The target is a winged helix-turn-helix transcriptional regulator.

Target sequence: MSTDPLSLTLSALAHPARRSMLATLTTGELTVSELAAPFDMTGPAVTKHLKVLERAGLIERLRDAQRRPCRLRAKPLKDVFLLIRPYQKFWDESFDRLEEYLAEQADGSQPTEQNG

Starting binder sequence: SLEEEIEELEILMAILIIIYLVMMGELMEEFEEVMRDREGEGAQEKLMDIVEEMKMVHREFFEVMEELMEELEEAEEEAEEQ

Co-folded model of the target and the binder:
Amino acid sequence: MSTDPLSLTLSALAHPARRSMLATLTTGELTVSELAAPFDMTGPAVTKHLKVLERAGLIERLRDAQRRPCRLRAKPLKDVFLLIRPYQKFWDESFDRLEEYLAEQADGSQPTEQNG
Amino acid sequence: SLEEEIEELEILMAILIIIYLVMMGELMEEFEEVMRDREGEGAQEKLMDIVEEMKMVHREFFEVMEELMEELEEAEEEAEEQ
């Protein structure tokens, strides 16, 4: 049984630390040490996350460079965007509904009934 | 080259997707923390600010992505003709 590439990508993106590591990589190629610096993590802990990202195809390591930096690979993210693109309007409407709910909550902040 | 142009567009899109996911993820976490904390008066205003930011991030993300998708599709069609 094989895990499809989209599922690997989504699973890799589900962890906040991995999303933050990818965000750091948007500034350019970085070594493990550079990636670890903004996180309170050891190099081995960062390496574990990088292996998850690499398996998902979200990064590649430049083996020939002395520093062995990581860089982003864009293709799996394009696939994620294509997955969510049809739901743009649904998400937009969901935020509008959440905003309305919060506005109603402010209006109802006055206790007018004991069981309310 | 055309292949390099396509790759650059895909990298820009990837960067934007990552930033979107990080920002939205952090906003979701912040929303959840405020919902769990009993901060009283400040909590409501903070929740409204978070949702407003989510709306702006979401709309700006899709606006830019649509522009990039058009450029990418154009470049890919031109590459197929070669």

Every structure described here, and every gain, loss or lack of change in affinity, is a computational estimate rather than a measurement.

## Mutant 1: positions 17 and 18

The starting binder is the current lead, and this mutant changes its isoleucine 17 to serine and isoleucine 18 to leucine. Both lie in its first helix, where Ile17 touches target Leu77 and Phe81, and Ile18 sits among target Leu22, Ala23, Thr26, Leu72 and Leu77.

Predicted affinity decreases sharply, and the replacements are dropped. No reliable complex emerges, so the new contacts are unknown. Serine may give up too much nonpolar surface, or leucine's different branching may fit poorly.

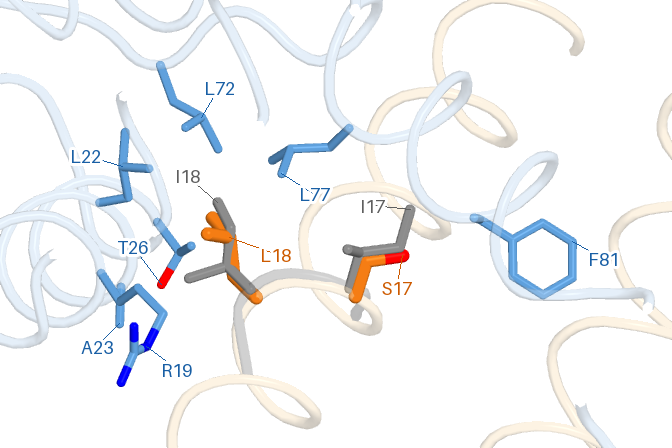
Isoleucine 17 to serine and isoleucine 18 to leucine near target Leu22, Leu77 and Phe81, with old side chains gray, new ones orange and target residues blue. Here and below, any dashes link polar atoms that lie close in one sampled model; only those that persist from model to model count as bonds in the text.

## Mutant 2: positions 17, 54 and 62

The replacements are isoleucine 17 to glycine, methionine 54 to arginine and phenylalanine 62 to leucine. Ile17 meets target Leu77 and Phe81. On the binder's second helix, Met54 touches target Phe95, and Phe62 touches target Phe81, Ile84 and Gln88.

A large decrease in predicted affinity follows, with no dependable binding mode. Glycine can weaken a helix, arginine puts charge at a nonpolar contact, and leucine lacks the ring, so any could contribute.

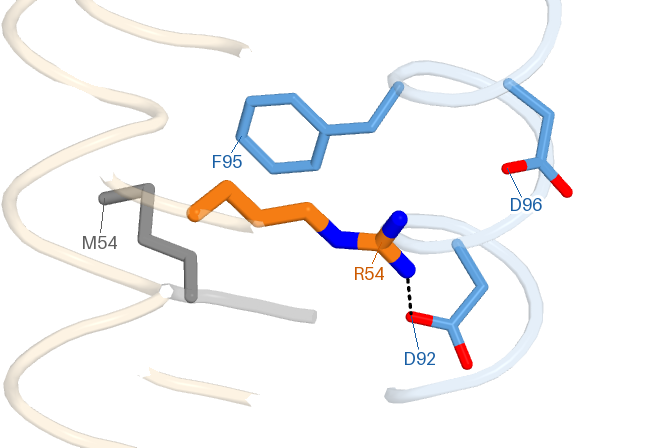
Methionine 54 to arginine, beside target Asp92, Phe95 and Asp96.

## Mutant 3: positions 58 and 59

This mutant changes histidine 58 to asparagine and arginine 59 to alanine. His58 hydrogen bonds to the backbone of target Gln88 and rests against that residue, Asp92 and Phe95. Arg59 forms salt bridges with target Asp92 and Asp96.

Predicted affinity is essentially unchanged, and the current lead stays. Asn58 keeps only target Phe95, while Ala59 has no lasting contact. The lost polar interactions seem dispensable, perhaps because water competes for these groups.

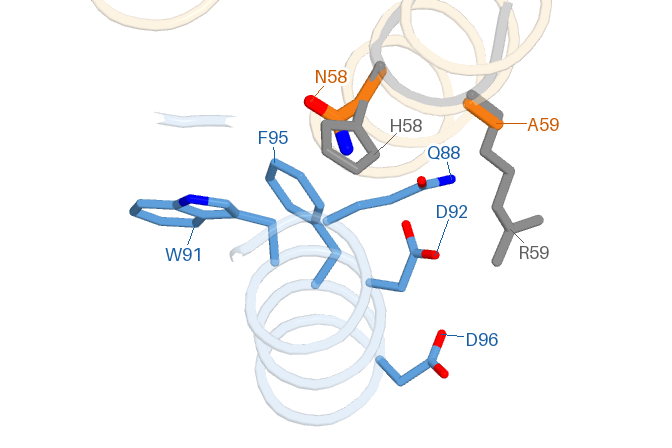
Histidine 58 to asparagine and arginine 59 to alanine, with target Gln88, Asp92, Phe95 and Asp96.

## Mutant 4: positions 22 and 48

Valine 22, which touches target Arg19, goes to glutamate, and methionine 48, which touches target Leu102, goes to lysine.

Predicted affinity decreases. Glu22 forms a salt bridge with target Arg19, but Lys48 only grazes target Leu102, and binder Ala14 and Ile18 lose some contacts. The new charge pair apparently cannot repay the lost packing.

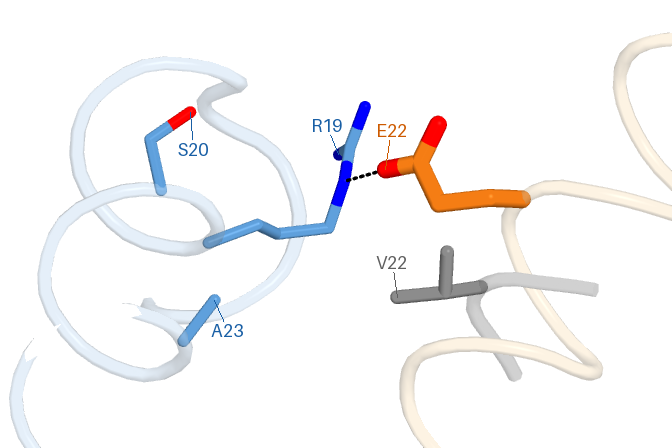
Valine 22 to glutamate, near target Arg19, Ser20 and Ala23.

## Mutant 5: positions 18, 62 and 66

Here the replacements are isoleucine 18 to phenylalanine, phenylalanine 62 to leucine and glutamate 66 to histidine. Ile18 occupies the patch around target Leu22 and Leu77, Phe62 contacts target Phe81, Ile84 and Gln88, and Glu66 pairs with target Arg85.

Predicted affinity decreases steeply, and the binder cannot be placed with confidence. Crowding at 18, a missing ring at 62 and a missing charge at 66 are all plausible causes.

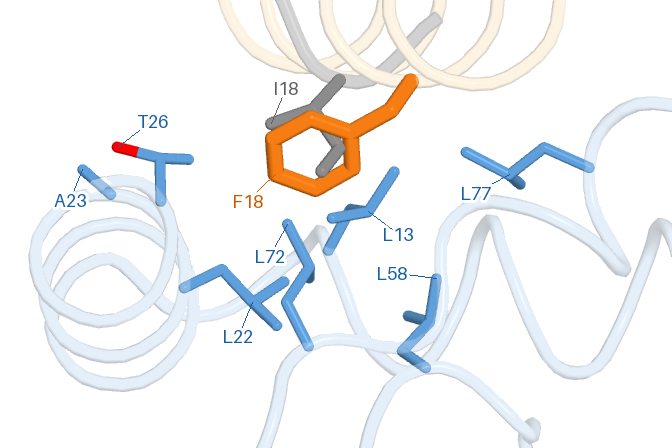
Isoleucine 18 to phenylalanine, among target Leu22, Ala23, Thr26, Leu72 and Leu77.

## Mutant 6: positions 14 and 15

This mutant takes alanine 14 to valine and isoleucine 15 to methionine. Ala14 lies against target Ala74 and Leu77, and Ile15 against target Thr26.

The result is a large decrease in predicted affinity, without a trustworthy structure. One possibility is that the first helix needs a small residue at 14 to approach the target closely.

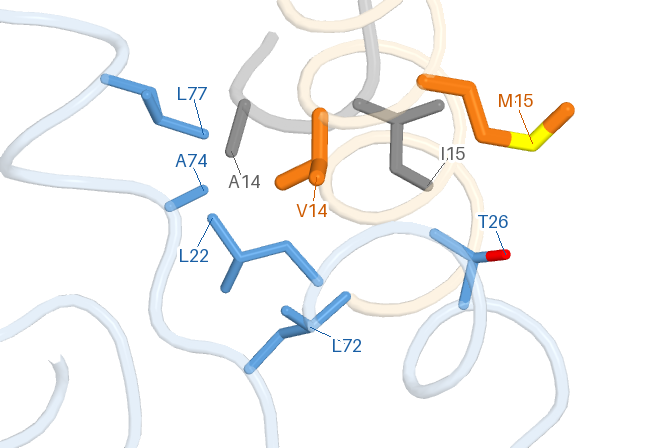
Alanine 14 to valine and isoleucine 15 to methionine, with target Thr26, Ala74 and Leu77.

## Mutant 7: positions 15, 54 and 58

The replacements are isoleucine 15 to threonine, methionine 54 to leucine and histidine 58 to asparagine. Ile15 touches target Thr26, Met54 touches target Phe95, and His58 reaches target Gln88, Asp92 and Phe95.

Predicted affinity increases, and this mutant becomes the current lead. Thr15 still meets target Thr26, while Leu54 and Asn58 both rest on target Phe95. These residues gain no new partner, so their contacts do not explain the improvement, and no single replacement can be credited.

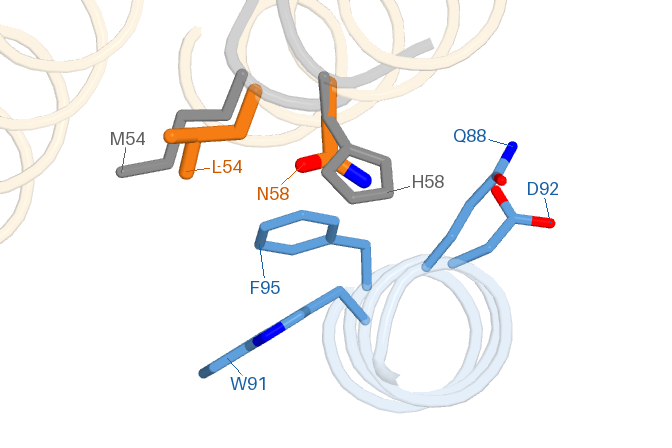
Methionine 54 to leucine and histidine 58 to asparagine, near target Gln88, Trp91, Asp92 and Phe95.

## Mutant 8: positions 58 and 62

Asparagine 58 changes to glutamine and phenylalanine 62 to threonine. In the current lead, Asn58 touches target Phe95, and Phe62 spans target Phe81, Ile84, Arg85 and Gln88.

Together they decrease predicted affinity. Gln58 adds a contact with target Trp91, but Thr62 retains only target Gln88, to which it hydrogen bonds. That bond is probably a poor substitute for the ring's broad packing.

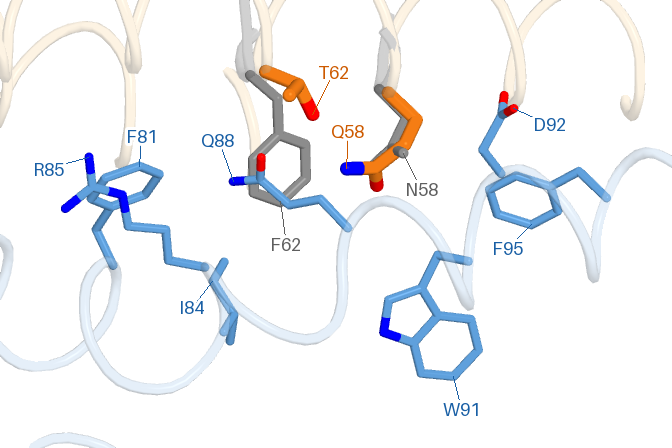
Asparagine 58 to glutamine and phenylalanine 62 to threonine, with target Phe81, Gln88, Trp91 and Phe95.

## Mutant 9: positions 18 and 62

This mutant changes isoleucine 18 to glycine and phenylalanine 62 to tryptophan. Ile18 now contacts target Leu22, Ala23, Leu72 and Leu77, while Phe62 lies along the target helix from Phe81 to Gln88.

Predicted affinity decreases greatly, and the modelled arrangement is uncertain. Glycine removes a well-surrounded side chain, and tryptophan may be too large despite being aromatic.

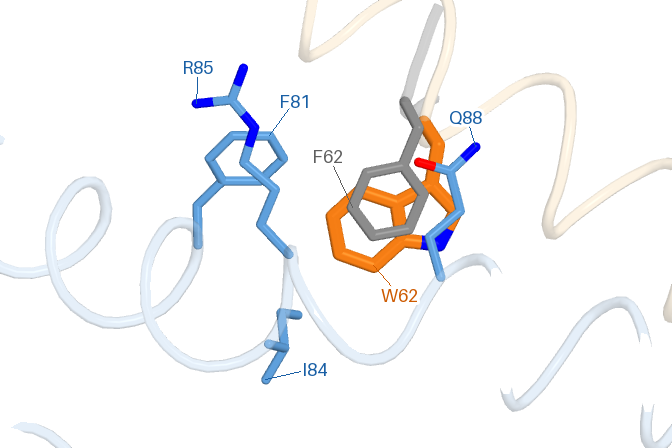
Phenylalanine 62 to tryptophan, beside target Phe81, Ile84, Arg85 and Gln88.

## Mutant 10: positions 62 and 66

The replacements are phenylalanine 62 to histidine and glutamate 66 to glutamine. Phe62 covers target Phe81, Ile84, Arg85 and Gln88, and Glu66 forms a salt bridge with the same arginine.

There is a marked decrease in predicted affinity. His62 touches only target Gln88, and Gln66 has no stable partner. A smaller, polar ring likely suits this surface poorly, and a neutral amide cannot preserve the charge pair.

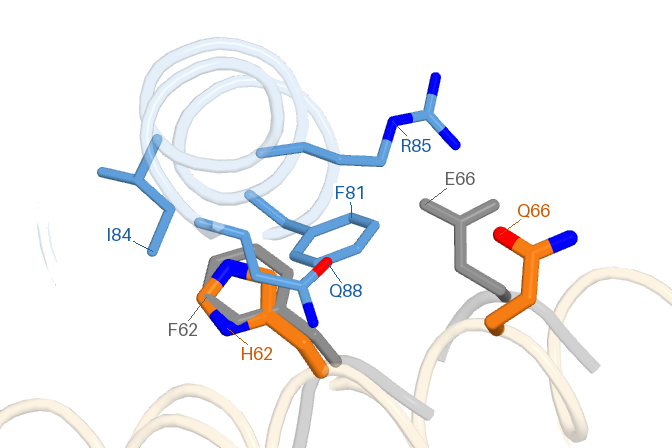
Phenylalanine 62 to histidine and glutamate 66 to glutamine, near target Phe81, Ile84, Arg85 and Gln88.

## Mutant 11: positions 18, 31 and 38

Isoleucine 18 goes to methionine, phenylalanine 31 to leucine and arginine 38 to histidine. Ile18 sits in the patch around target Leu22, Phe31 touches target Leu98, and Arg38, in the binder's loop, has no regular partner.

Predicted affinity decreases strongly. Met18 reaches target Arg19, Leu22 and Leu77, but neither Leu31 nor His38 holds a contact. Binder Ala14, Leu21 and Val22 also lose contacts, suggesting that the first helix is less well seated.

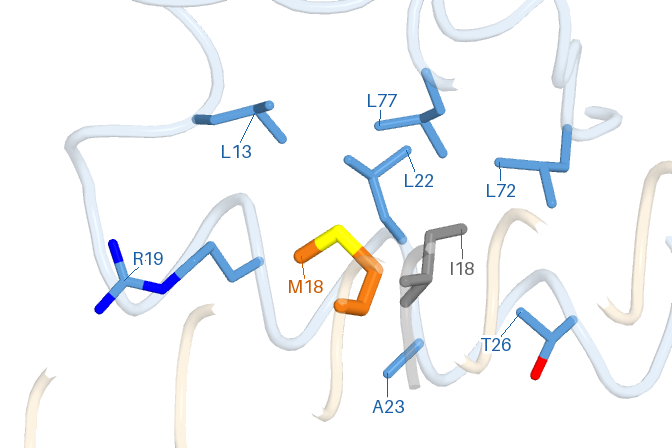
Isoleucine 18 to methionine, among target Arg19, Leu22, Ala23, Leu72 and Leu77.

## Mutant 12: positions 15 and 31

This mutant changes threonine 15 to serine and phenylalanine 31 to leucine. The old residues touch target Thr26 and Leu98, respectively.

Predicted affinity holds about level, so neither replacement is kept. Ser15 still meets target Thr26, while Leu31 loses its contact and binder Met24 leaves target Phe95. Since leucine is tolerated at 31 here, methionine at 18 becomes the likelier cause of mutant 11's loss.

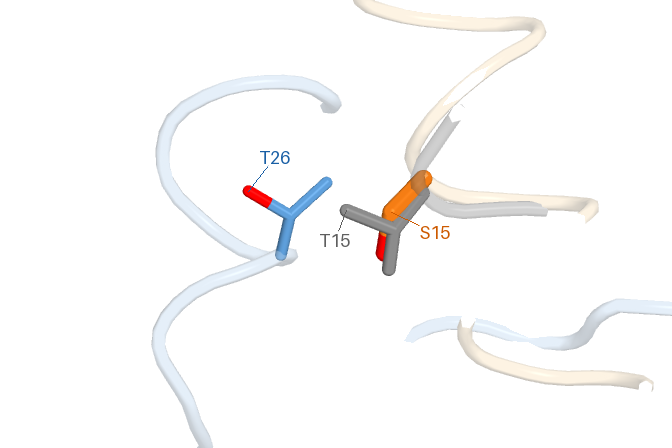
Threonine 15 to serine, next to target Thr26.

## Mutant 13: positions 10, 38 and 65

The replacements are glutamate 10 to valine, arginine 38 to asparagine and methionine 65 to phenylalanine. Glu10 brushes target Ala74, Arg38 has no consistent contact, and Met65 leans on target Phe81.

Predicted affinity decreases substantially, leaving no credible complex to inspect. A rigid ring at 65 might clash where flexible methionine fits, though valine could also disturb the first helix.

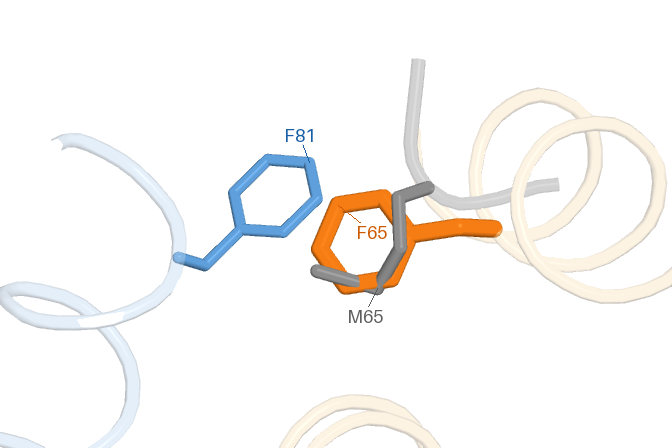
Methionine 65 to phenylalanine, beside target Phe81.

## Mutant 14: positions 29, 31 and 62

Glutamate 29 changes to arginine, phenylalanine 31 to aspartate and phenylalanine 62 to methionine. Glu29 just reaches target Pro16, Phe31 meets target Leu98, and Phe62 covers the surface around target Ile84.

The decrease in predicted affinity is large, and the binder's placement is unresolved. Removing both aromatic rings, with a charge replacing one, probably costs nonpolar packing.

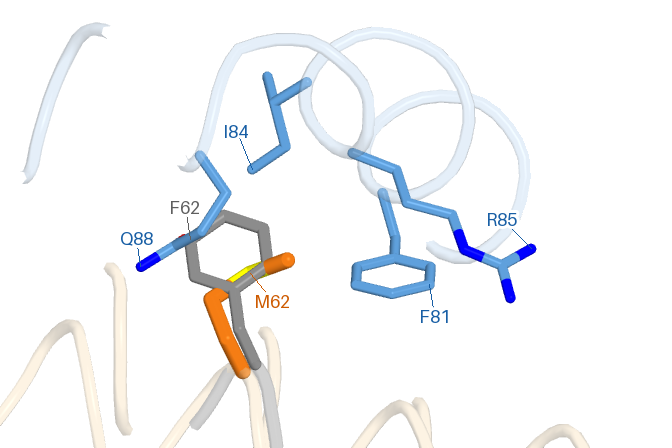
Phenylalanine 62 to methionine, with target Phe81, Ile84, Arg85 and Gln88.

## Mutant 15: positions 38 and 76

This mutant takes arginine 38 to lysine and glutamate 76 to asparagine. Arg38 has no settled partner, while Glu76, late in the second helix, forms a salt bridge with target Lys78.

Predicted affinity hardly moves, and the current lead is retained. Neither new residue keeps a target contact, which suggests that this peripheral salt bridge contributes little.

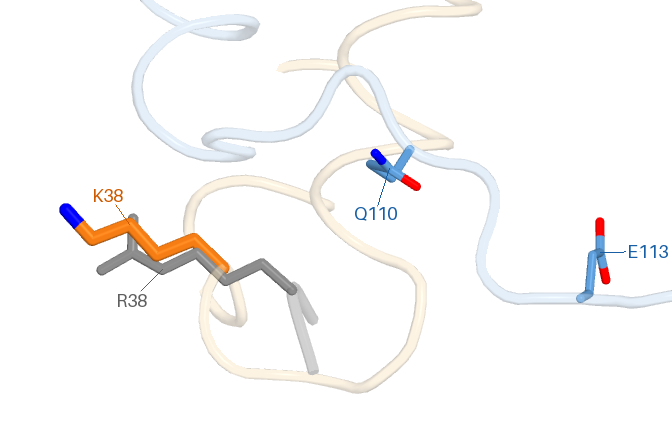
Arginine 38 to lysine, shown with target Gln110 and Glu113.

## Mutant 16: positions 13 and 17

The replacements are methionine 13 to isoleucine and isoleucine 17 to threonine. Met13 makes no persistent contact, and Ile17 touches target Leu77 and Phe81.

Predicted affinity increases, and both replacements enter the current lead. Ile13 rests against target Lys78, and Thr17 against target Val80. Binder Glu10 gains a salt bridge to target Lys78, Ile18 reaches target Arg19, and Tyr20 meets target Ile84, while contacts with target Leu13 and Leu72 disappear. The first helix may be settling into a better position, through either replacement or both.

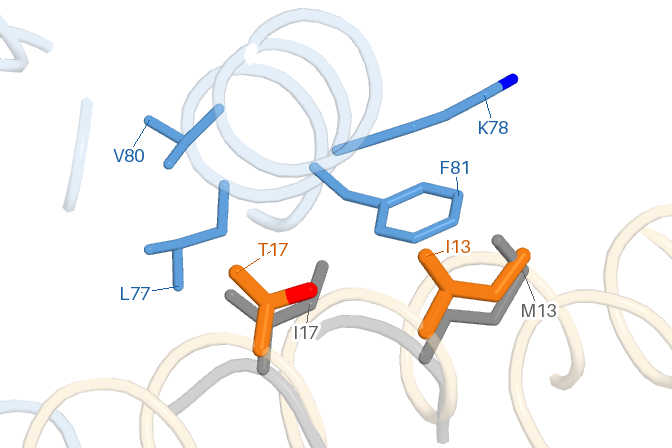
Methionine 13 to isoleucine and isoleucine 17 to threonine, near target Leu77, Lys78, Val80 and Phe81.

## Mutant 17: positions 14 and 51

Alanine 14 goes to methionine and valine 51 to isoleucine. Ala14 touches target Ala74 and Leu77, and Val51 touches target Leu98, Glu99 and Leu102.

Predicted affinity decreases sharply. Met14 reaches target Leu22, Leu72 and Leu77, Ile51 adds target Phe95, and new salt bridges form with target Arg71 and Arg73. However, binder Glu10 and Ile13 lose target Lys78, and Thr17 loses target Val80. Bulk at 14 may displace the helix, consistent with mutant 6.

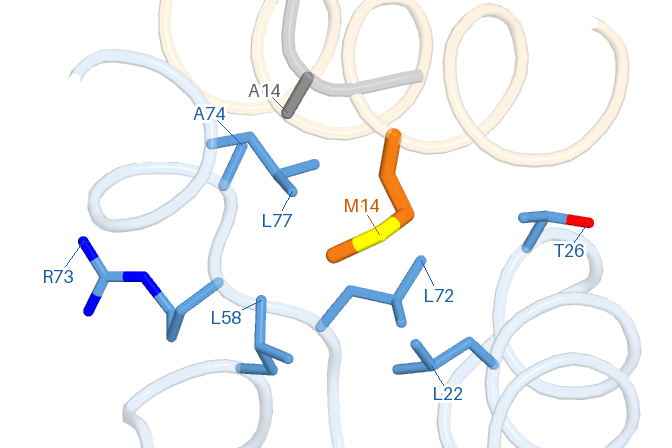
Alanine 14 to methionine, among target Leu22, Leu72, Ala74 and Leu77.

## Mutant 18: positions 48, 66 and 69

This mutant changes methionine 48 to glutamate, glutamate 66 to aspartate and methionine 69 to glutamine. Met48 touches target Leu102 and Ala103, Glu66 pairs with target Arg85, and Met69 lies against target Phe81 and Arg85.

A steep decrease in predicted affinity results. Asp66 preserves the salt bridge, but Glu48 and Gln69 only skim the target. Losing the methionines' nonpolar packing is the likely cost.

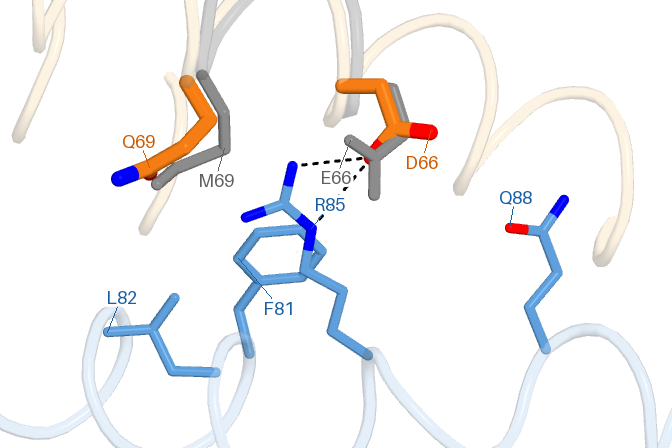
Glutamate 66 to aspartate and methionine 69 to glutamine, with target Phe81, Leu82 and Arg85.

## Mutant 19: positions 18, 52 and 72

The replacements are isoleucine 18 to methionine, glutamate 52 to aspartate and leucine 72 to phenylalanine. Ile18 contacts target Arg19, Leu22, Ala23 and Leu77, Glu52 sits near the like-charged target Glu99, and binder Leu72 touches target Lys78.

Predicted affinity decreases greatly. Each new residue keeps the old neighbours, and Met18 even adds target Leu13, so the contacts offer no clear explanation. As in mutant 11, flexible methionine may fit less well than compact, branched isoleucine.

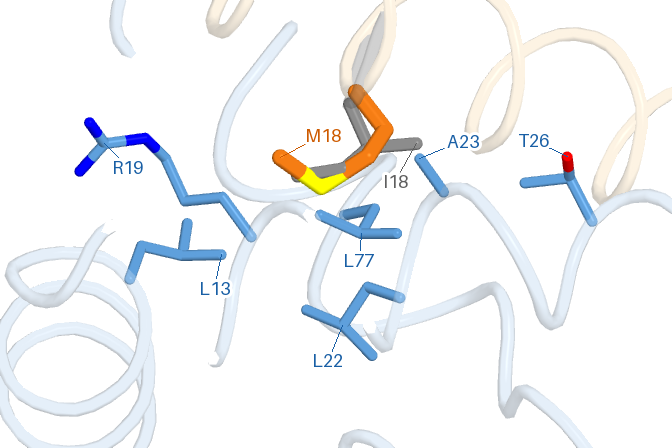
Isoleucine 18 to methionine, near target Leu13, Arg19, Leu22, Ala23 and Leu77.

## What the predictions favor

The best design is mutant 16, whose predicted affinity is far above that of the starting binder. It carries methionine 13 to isoleucine, isoleucine 15 to threonine, isoleucine 17 to threonine, methionine 54 to leucine and histidine 58 to asparagine, and its interface is modelled with confidence.

Final binder sequence: SLEEEIEELEILIATLTIIYLVMMGELMEEFEEVMRDREGEGAQEKLMDIVEELKMVNREFFEVMEELMEELEEAEEEAEEQ

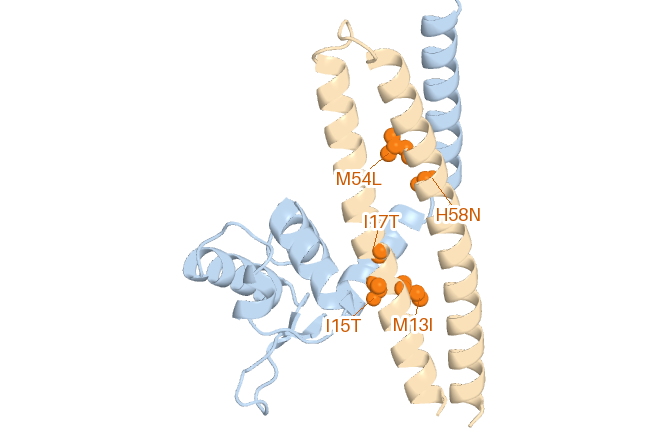
The whole final complex, with the target pale blue, the binder pale orange and side chains that differ from the start as orange spheres.

On the binder's first helix, the predictions favor a close fit around target Leu22, Ala74 and Leu77, with a small alanine at 14 and a branched isoleucine at 18. Isoleucine at 13 and threonine at 17 are favored as a pair, facing target Lys78 and Val80. Position 15 accepts a small hydroxyl-bearing side chain.

On the second helix, they favor an extended nonpolar face: Met48 and Val51 against target Leu102, Leu54 against target Phe95, and Phe62, Met65 and Met69 around target Phe81. Asparagine suits position 58, and an acidic residue at 66 maintains the pairing with target Arg85. The salt bridges from binder positions 59 and 76 and the ring at 31 appear less important.

Because the replacements come in groups, these preferences are inferences. Still, the predictions argue against enlarging binder Ala14, replacing Ile18 or Phe62, or putting charged or polar side chains at 48 and 69. They favor preserving snug nonpolar packing over trading it for a new salt bridge or hydrogen bond.